How does a small protein hold on to a surface where charged and hydrophobic side chains lie side by side? Charges give up their water reluctantly unless they find partners, while hydrophobic groups need a close fit. That was the problem at this site on a Phage-Barnase-EndoU-ColicinE5/D-RelE like nuclease 2 domain-containing protein from Campylobacterales.

Here was the target: MSEKVWPLLRFKADNDDELKEMYKKVYIDEYVNQEIYDFNGKRVIFPYSQFEHAFSESSNYKTSNGYHDIPFSKKRARYLLWIKKVIMKDTGNIDYKLEYRSEMKTKKGKKVTVRIYAVIDERYIVVLDQKENKLYFVTGIPHDKNSYKRMVERSALLKQEKVPSSLGD

And here was the starting minibinder, 74 residues long: QISIAAYVTEEDLREFEAFLGSFLRYFKENGLKELTLDDFEKFAKENVGGDEDKYDIYYYFFRQYLRRRRRAAQ

Structure prediction before any mutation:
């Protein structure tokens, strides 16, 4: 179907508020209101409220202590459709190098197991939190050298489960 | 106002092709031997300034260029 890369999602809008609402509608329709599973068959929950956090940014990550002072990130939003593709390994005919990794992070004083799905060629990262037998969407981070470097330094590569060829690819 | 979903525009591609030409001249003038994302990112940051939208689109197109170049070399 597509060329040799996954497409970006773009809209034309009069202002950032209108643009944000257009991306939010797609997030709801394609993620919140869908039953999504990762390539291992584990249920992935996309909370309605997570859009605001996942598509905002911190202008200074070292001093922000996790606070996002950029309320809407067009950069992150353009990759909205990549999130599902990478967690499902839906590469089609594209020869992306994918990694599945894990790390333990402390969030609000609690340790959380984090699952990381990366498109290595593109430095694209999807982050999910594991809670019980489910995964919860946290964010998708396109081509941020610091985030990518920290992922490589702090996470461990997990052995991938084999996907039966009859499930497609 | 009319809002549309778009994948890539012809204008974006034309602008990128001109920018790619500028980067390849920089690459040659600085004696670089291998096309890398790091060198492209440095050049793009210095030359598109604070236009984050343009930078992100150029990064996307440059990745496509590298993939095509790799396949052509096989």
């Amino acid at each position: 179907m597509s060329e040799k890369v996954w497409p970006l999602l773009r809209f034309k809008a009069d202002n950032d508020d209108e643009l944000k609402e257009m991306y939010k509608k797609v997030y709801i329709d394609e993620y919140v209101n869908q039953e999504i599973y990762d390539f291992n068959g584990k249920r992935v929950i996309f909370p309605y409220s997570q859009f605001e956090h996942a598509f905002s940014e911190s202008s200074n990550y070292k001093t922000s202590n996790g606070y996002h002072d950029i309320p809407f990130s067009k950069k992150r939003a353009r990759y909205l459709l990549w999130i599902k593709k990478v967690i499902m390994k839906d590469t089609g005919n594209i020869d992306y190098k994918l990694e599945y990794r894990s790390e333990m992070k402390t969030k609000k004083g609690k340790k959380v197991t984090v699952r990381i799905y990366a498109v290595i060629d593109e430095r694209y990262i999807v982050v999910l939190d594991q809670k019980e037998n489910k995964l919860y969407f946290v964010t998708g981070i396109p081509h941020d050298k610091n985030s990518y470097k920290r992922m490589v330094e702090r996470s461990a590569l997990l052995k991938q489960e084999k996907v039966p060829s009859s499930l497609g690819d | 106002q009319i809002s549309i979903a778009a994948y890539v525009t012809e204008e974006d591609l034309r602008e990128f092709e001109a920018f790619l030409g500028s980067f390849l001249r920089y690459f040659k003038e600085n004696g670089l031997k291998e096309l890398t994302l790091d060198d492209f990112e440095k050049f793009a940051k210095e030359n598109v300034g604070g236009d984050e939208d343009k930078y992100d689109i150029y990064y996307y197109f440059f990745r496509q260029y590298l993939r095509r170049r790799r396949r052509a070399a096989q």

All structures were modeled, and all effects on binding were estimated from them without experimental testing. Each candidate carried mutations in the best binder so far, which I'll call the baseline.

The first candidate changed glutamine 1 to alanine, glutamate 41 to alanine and tyrosine 55 to histidine, and predicted affinity decreased. Only Glu41, in helix 2, had held a steady contact, a salt bridge to the target's Arg123. Losing that charge pair was a plausible cause, though the candidate could not be placed reliably on the target.

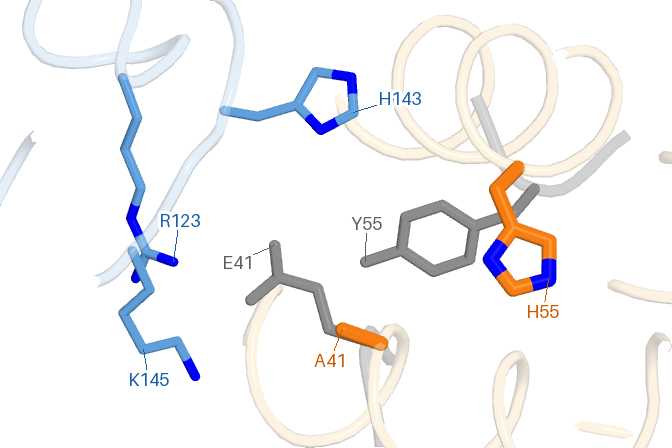
Glutamate 41 to alanine and tyrosine 55 to histidine near target Arg123, His143 and Lys145, with old side chains gray, new ones orange and target residues blue. The close-ups each come from a single predicted structure, whose polar contacts are dashed; the description keeps to bonds found in a majority of the models.

Isoleucine 2 to leucine, serine 3 to histidine and tyrosine 55 to aspartate made a poorer predicted binder. Neither the two positions in the opening loop nor Tyr55 in helix 3 had consistently touched the target, and the new complex was uncertain, so contacts offered no explanation.

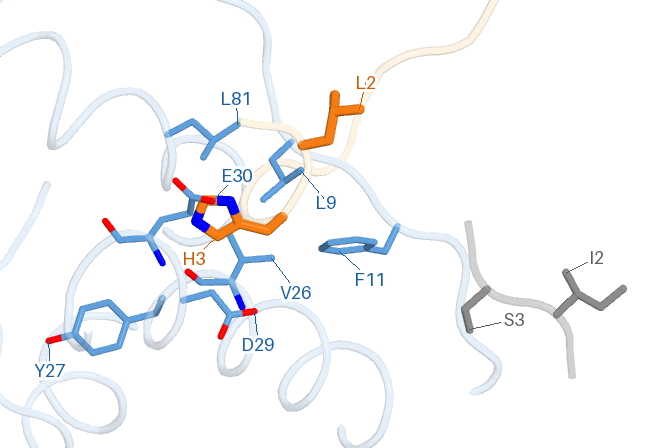
Isoleucine 2 to leucine and serine 3 to histidine, with target Leu9, Phe11 and Val26.

With glutamine 64 to histidine alone, the design came out behind in the prediction. Gln64, in helix 3, had rested against the target's Val5, and no convincing binding arrangement survived its replacement. Perhaps a rigid ring fitted there less well than the flexible amide side chain.

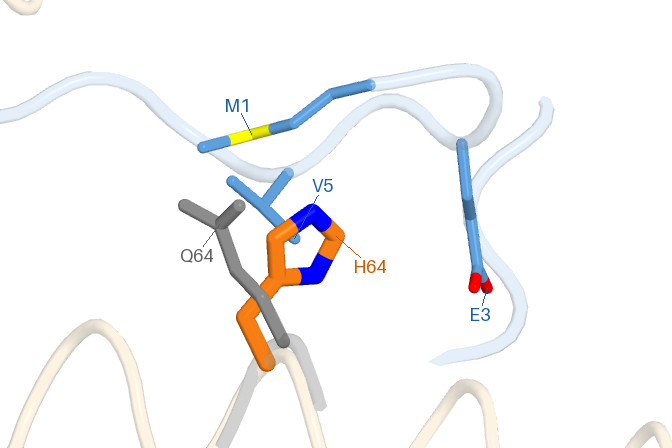
Glutamine 64 to histidine beside target Met1, Glu3 and Val5.

Next came alanine 5 to isoleucine, tyrosine 60 to methionine and glutamine 64 to serine. Predicted affinity decreased, and the binder's placement became uncertain. Its Tyr60, in helix 3, had lain against target Val5 and Leu8 while hydrogen bonding to the backbone of Trp6. Methionine lacks that hydroxyl, and serine has less reach toward Val5 than glutamine, so either mutation could have contributed.

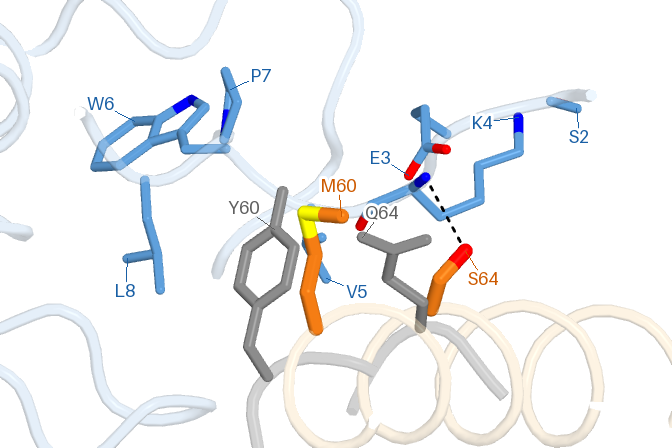
Tyrosine 60 to methionine and glutamine 64 to serine, with target Val5, Trp6 and Leu8.

Tyrosine 7 to glycine, glutamine 64 to histidine and arginine 69 to tyrosine also gave a poorer predicted binder, with no dependable model of the complex. Glycine removed a loop side chain that had leaned on target Pro7, but the histidine had already been unfavorable alone and might have sufficed.

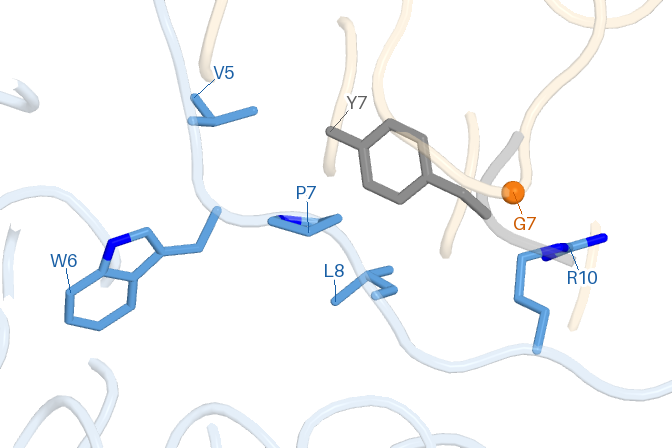
Tyrosine 7 to glycine near target Pro7, Leu8 and Arg10.

After mutating isoleucine 4 to leucine, alanine 5 to aspartate and aspartate 12 to glutamate, the candidate came out ahead in the prediction and became the baseline. In the binder's loop, Ile4 had only grazed target Phe11, whereas Leu4 settled against Leu9, and Asp5 brushed the target's Leu8 and Leu9. In helix 1, the longer Glu12 preserved the salt bridge to target Arg10, while binder Ile57 gained contact with target Arg78. Improved packing may have helped, but no single mutation could be credited.

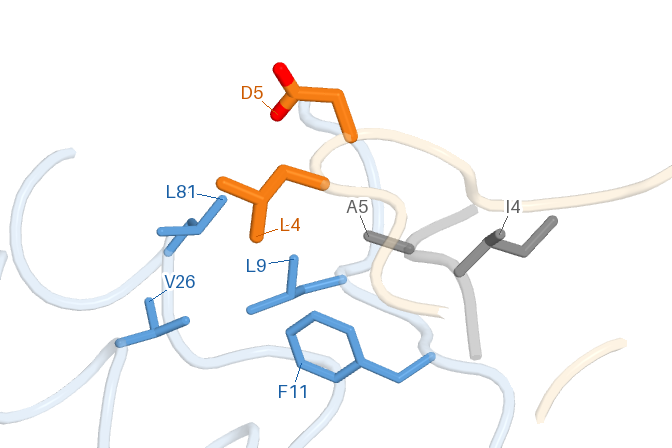
Isoleucine 4 to leucine and alanine 5 to aspartate, with target Leu9 and Phe11.

Alanine 6 to glycine, tyrosine 59 to methionine and glutamine 64 to histidine decreased predicted affinity sharply. The loop's Ala6 had shared a backbone hydrogen bond with target Arg10, and Tyr59 in helix 3 had packed against target His143. Losing the aromatic ring may have compounded the histidine's effect, though no reliable complex emerged to show it.

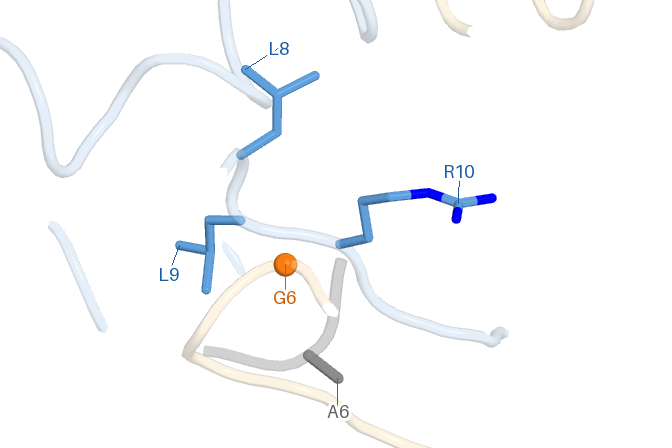
Alanine 6 to glycine alongside target Leu8, Leu9 and Arg10.

Alanine 6 to glycine, tyrosine 7 to glycine and glycine 21 to glutamate produced a better predicted binder, and all were carried forward. The contacts did not explain why. Both loop positions traded backbone hydrogen bonds with target Arg10 for glancing contacts, the tyrosine's packing on target Pro7 and Leu8 disappeared, and Glu21 found no steady partner. Glutamate favors helices more than glycine does, so it might have steadied helix 1.

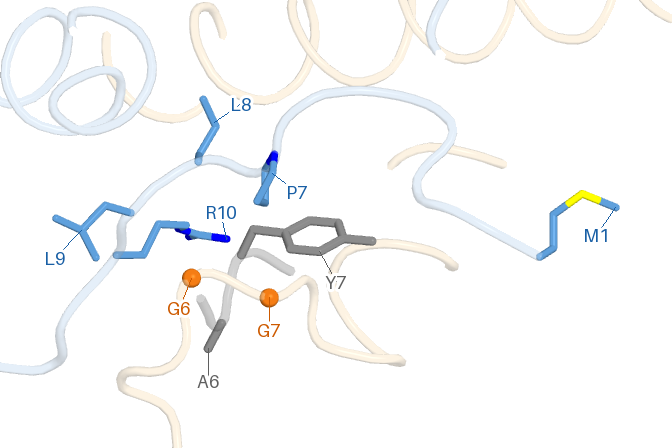
Alanine 6 to glycine and tyrosine 7 to glycine, with target Pro7 through Arg10.

A candidate combining glutamate 12 to histidine, isoleucine 57 to aspartate and arginine 67 to leucine fell far behind in the prediction, its position on the target unresolved. It gave up the acid paired with target Arg10, the hydrophobic side chain against Arg78, and a helix 3 arginine that had bridged to target Asp95 and Asp121. Any of those losses could have mattered.

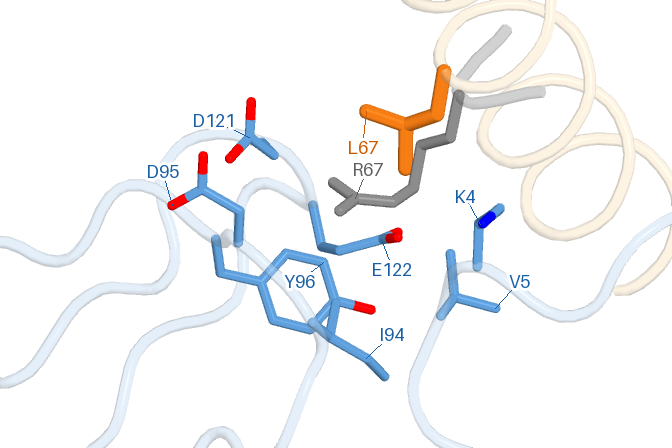
Arginine 67 to leucine near target Asp95, Tyr96 and Asp121.

Then came arginine 63 to proline, alone, and predicted affinity increased. The arginine, in helix 3, had formed a salt bridge with target Glu122 and a hydrogen bond to the backbone of Asp121; proline simply rested against Glu122. Binder Tyr60 now reached target Trp82, and binder Arg70 paired with Asp121, while binder Ile57 left Arg78 and Arg67 lost its bridges to Asp95 and Asp121. Proline usually disrupts helices, but here it may have let this one settle differently. This became the baseline.

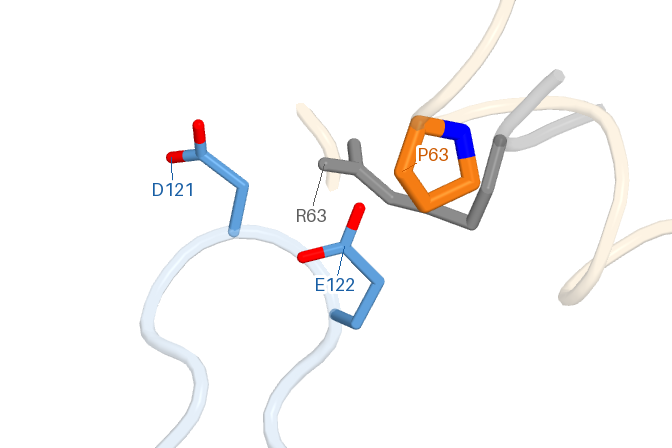
Arginine 63 to proline beside target Asp121 and Glu122.

Glutamate 41 to arginine, tyrosine 55 to glycine and tyrosine 59 to glycine made a much poorer predicted binder, without a trustworthy placement. A positive charge replaced the partner of target Arg123, and both rings near target His143 vanished. Repulsion, lost packing and a floppier helix 3 were all possible causes.

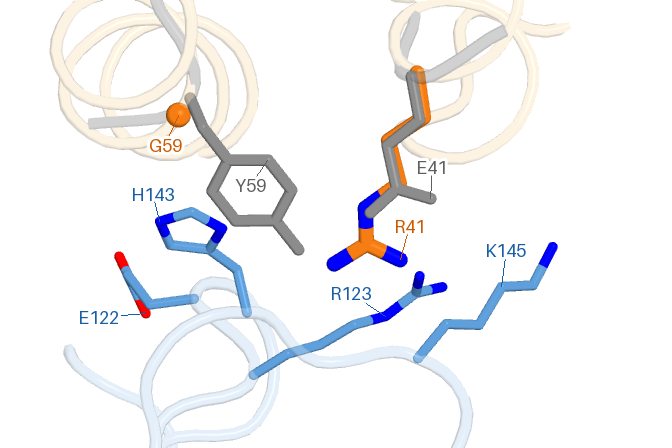
Glutamate 41 to arginine and tyrosine 59 to glycine, with target Arg123 and His143.

With glycine 7 to alanine, glutamate 12 to phenylalanine and arginine 67 to leucine, predicted affinity decreased greatly, and no clear binding geometry remained. Binder Glu12 had paired with target Arg10, and binder Arg67, by now, with target Glu122. Hydrophobic replacements could supply neither salt bridge, which probably contributed.

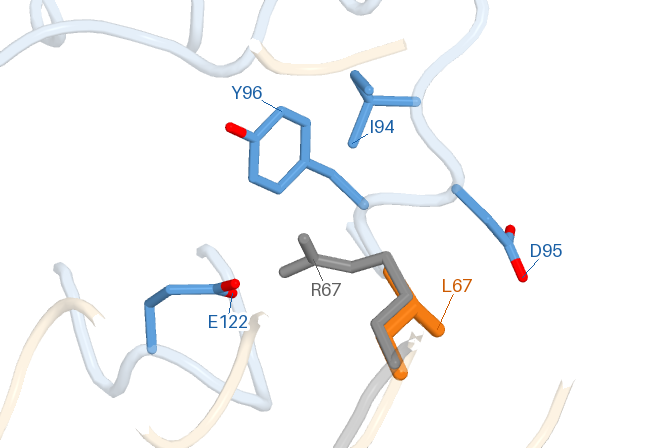
Arginine 67 to leucine near target Ile94, Asp95, Tyr96 and Glu122.

Leucine 24 to tyrosine, lysine 42 to aspartate and arginine 68 to alanine came out ahead in the prediction and were kept. Position 24 in helix 1 and position 68 in helix 3 had no lasting contacts before or after. In helix 2, however, Asp42 formed a new salt bridge with target Lys145. Binder Asp38 also packed against that lysine, and Glu41 approached the like-charged target Asp144, while Asp56 and Tyr59 lost packing on target His143. The charge reversal was the likeliest contributor, though it was never isolated.

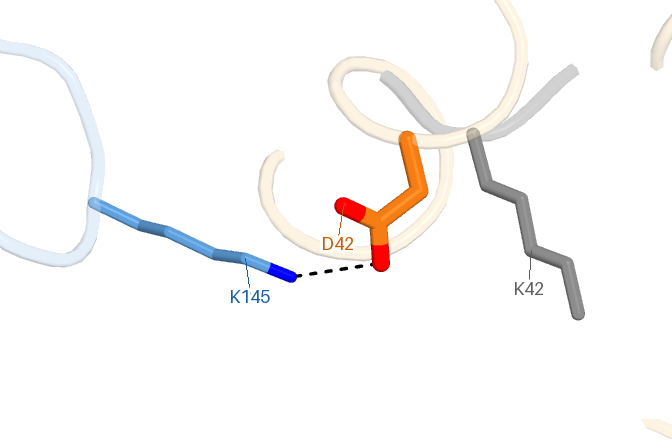
Lysine 42 to aspartate with target Lys145.

Tyrosine 26 to tryptophan, leucine 32 to isoleucine and glutamine 64 to histidine left the design far behind in the prediction. The first two, in helix 1 and a loop, stayed out of steady contact. His64 touched target Tyr96 as well as Val5, and binder Tyr60 and Arg71 gained contacts with target Tyr79 and Glu3, respectively. These added contacts left the decline unexplained.

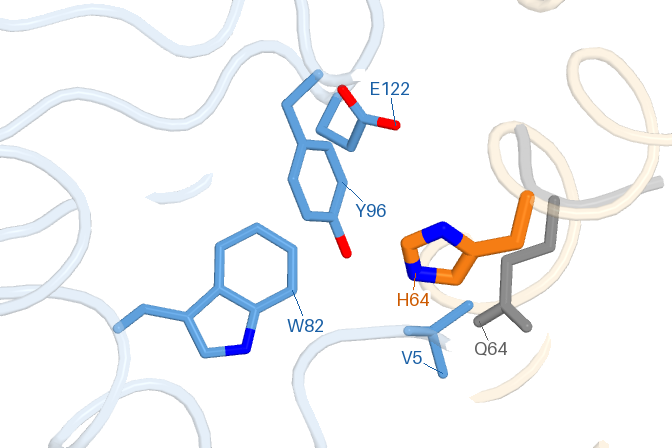
Glutamine 64 to histidine among target Val5, Trp82, Tyr96 and Glu122.

Glycine 49 to alanine left predicted affinity essentially unchanged, so the baseline stood. Neither residue engaged the target from this loop, and a new salt bridge between binder Lys45 and target Asp144 brought no evident benefit.

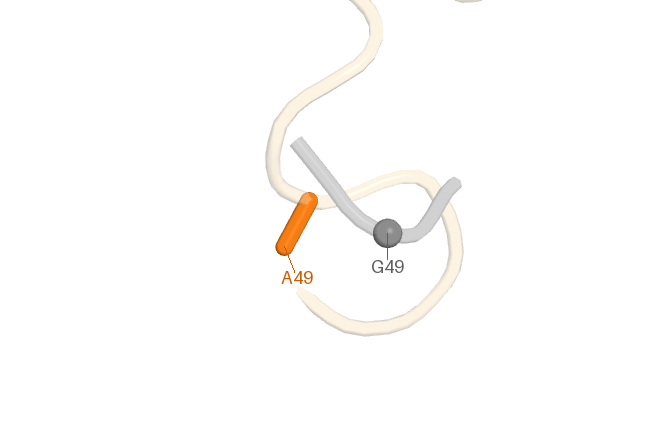
Glycine 49 to alanine, with no target residue close enough to draw.

Serine 3 to glutamate, glutamate 41 to lysine and aspartate 53 to asparagine yielded a far poorer predicted binder that could not be positioned with confidence. Binder Glu41 had paired with target Arg123, and Asp53, in helix 3, with target Lys74 and Arg78. Reversing one charge and neutralizing the other probably spoiled the match to both basic patches.

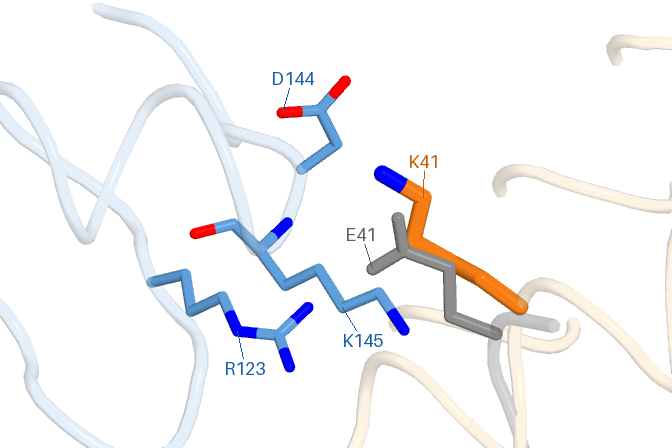
Glutamate 41 to lysine near target Arg123, Asp144 and Lys145.

The best design overall therefore carried Leu4, Asp5, Gly6, Gly7, Glu12, Glu21, Tyr24, Asp42, Pro63 and Ala68. It was a far better predicted binder than the start, with a confidently modeled interface.

Its sequence was: QISLDGGVTEEELREFEAFLESFYRYFKENGLKELTLDDFEDFAKENVGGDEDKYDIYYYFFPQYLRARRRAAQ

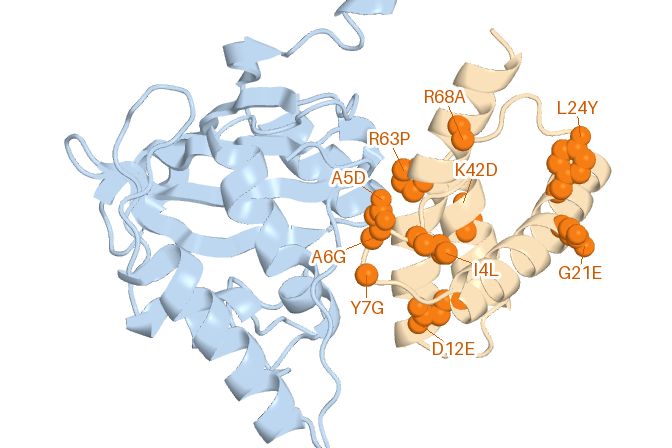
The final complex, with the target pale blue, the binder pale orange and side chains that differ from the start as orange spheres.

So what did this target want? The predictions favored binder acids facing its basic residues: Glu12 for Arg10, Asp38 and Glu41 for Arg123, Asp42 for Lys145, Asp53 for Lys74 and Arg78, and Asp56 for Arg78. In the opening loop, glycines sufficed at positions 6 and 7, whose backbones ended up hydrogen bonded to target Leu8 and Arg10.

Along helix 3, the favored design used Tyr59 to hydrogen bond with target Arg123 and His143, and Tyr60 to bond with the Trp6 backbone while covering Leu8 and Trp82. The predictions preferred proline over arginine at binder position 63 and glutamine over histidine at 64, with Arg67 retained against target Tyr96 and Glu122. They disfavored candidates that removed or reversed the paired charges or stripped those tyrosines, although such mutations always came with others and their individual costs remained uncertain.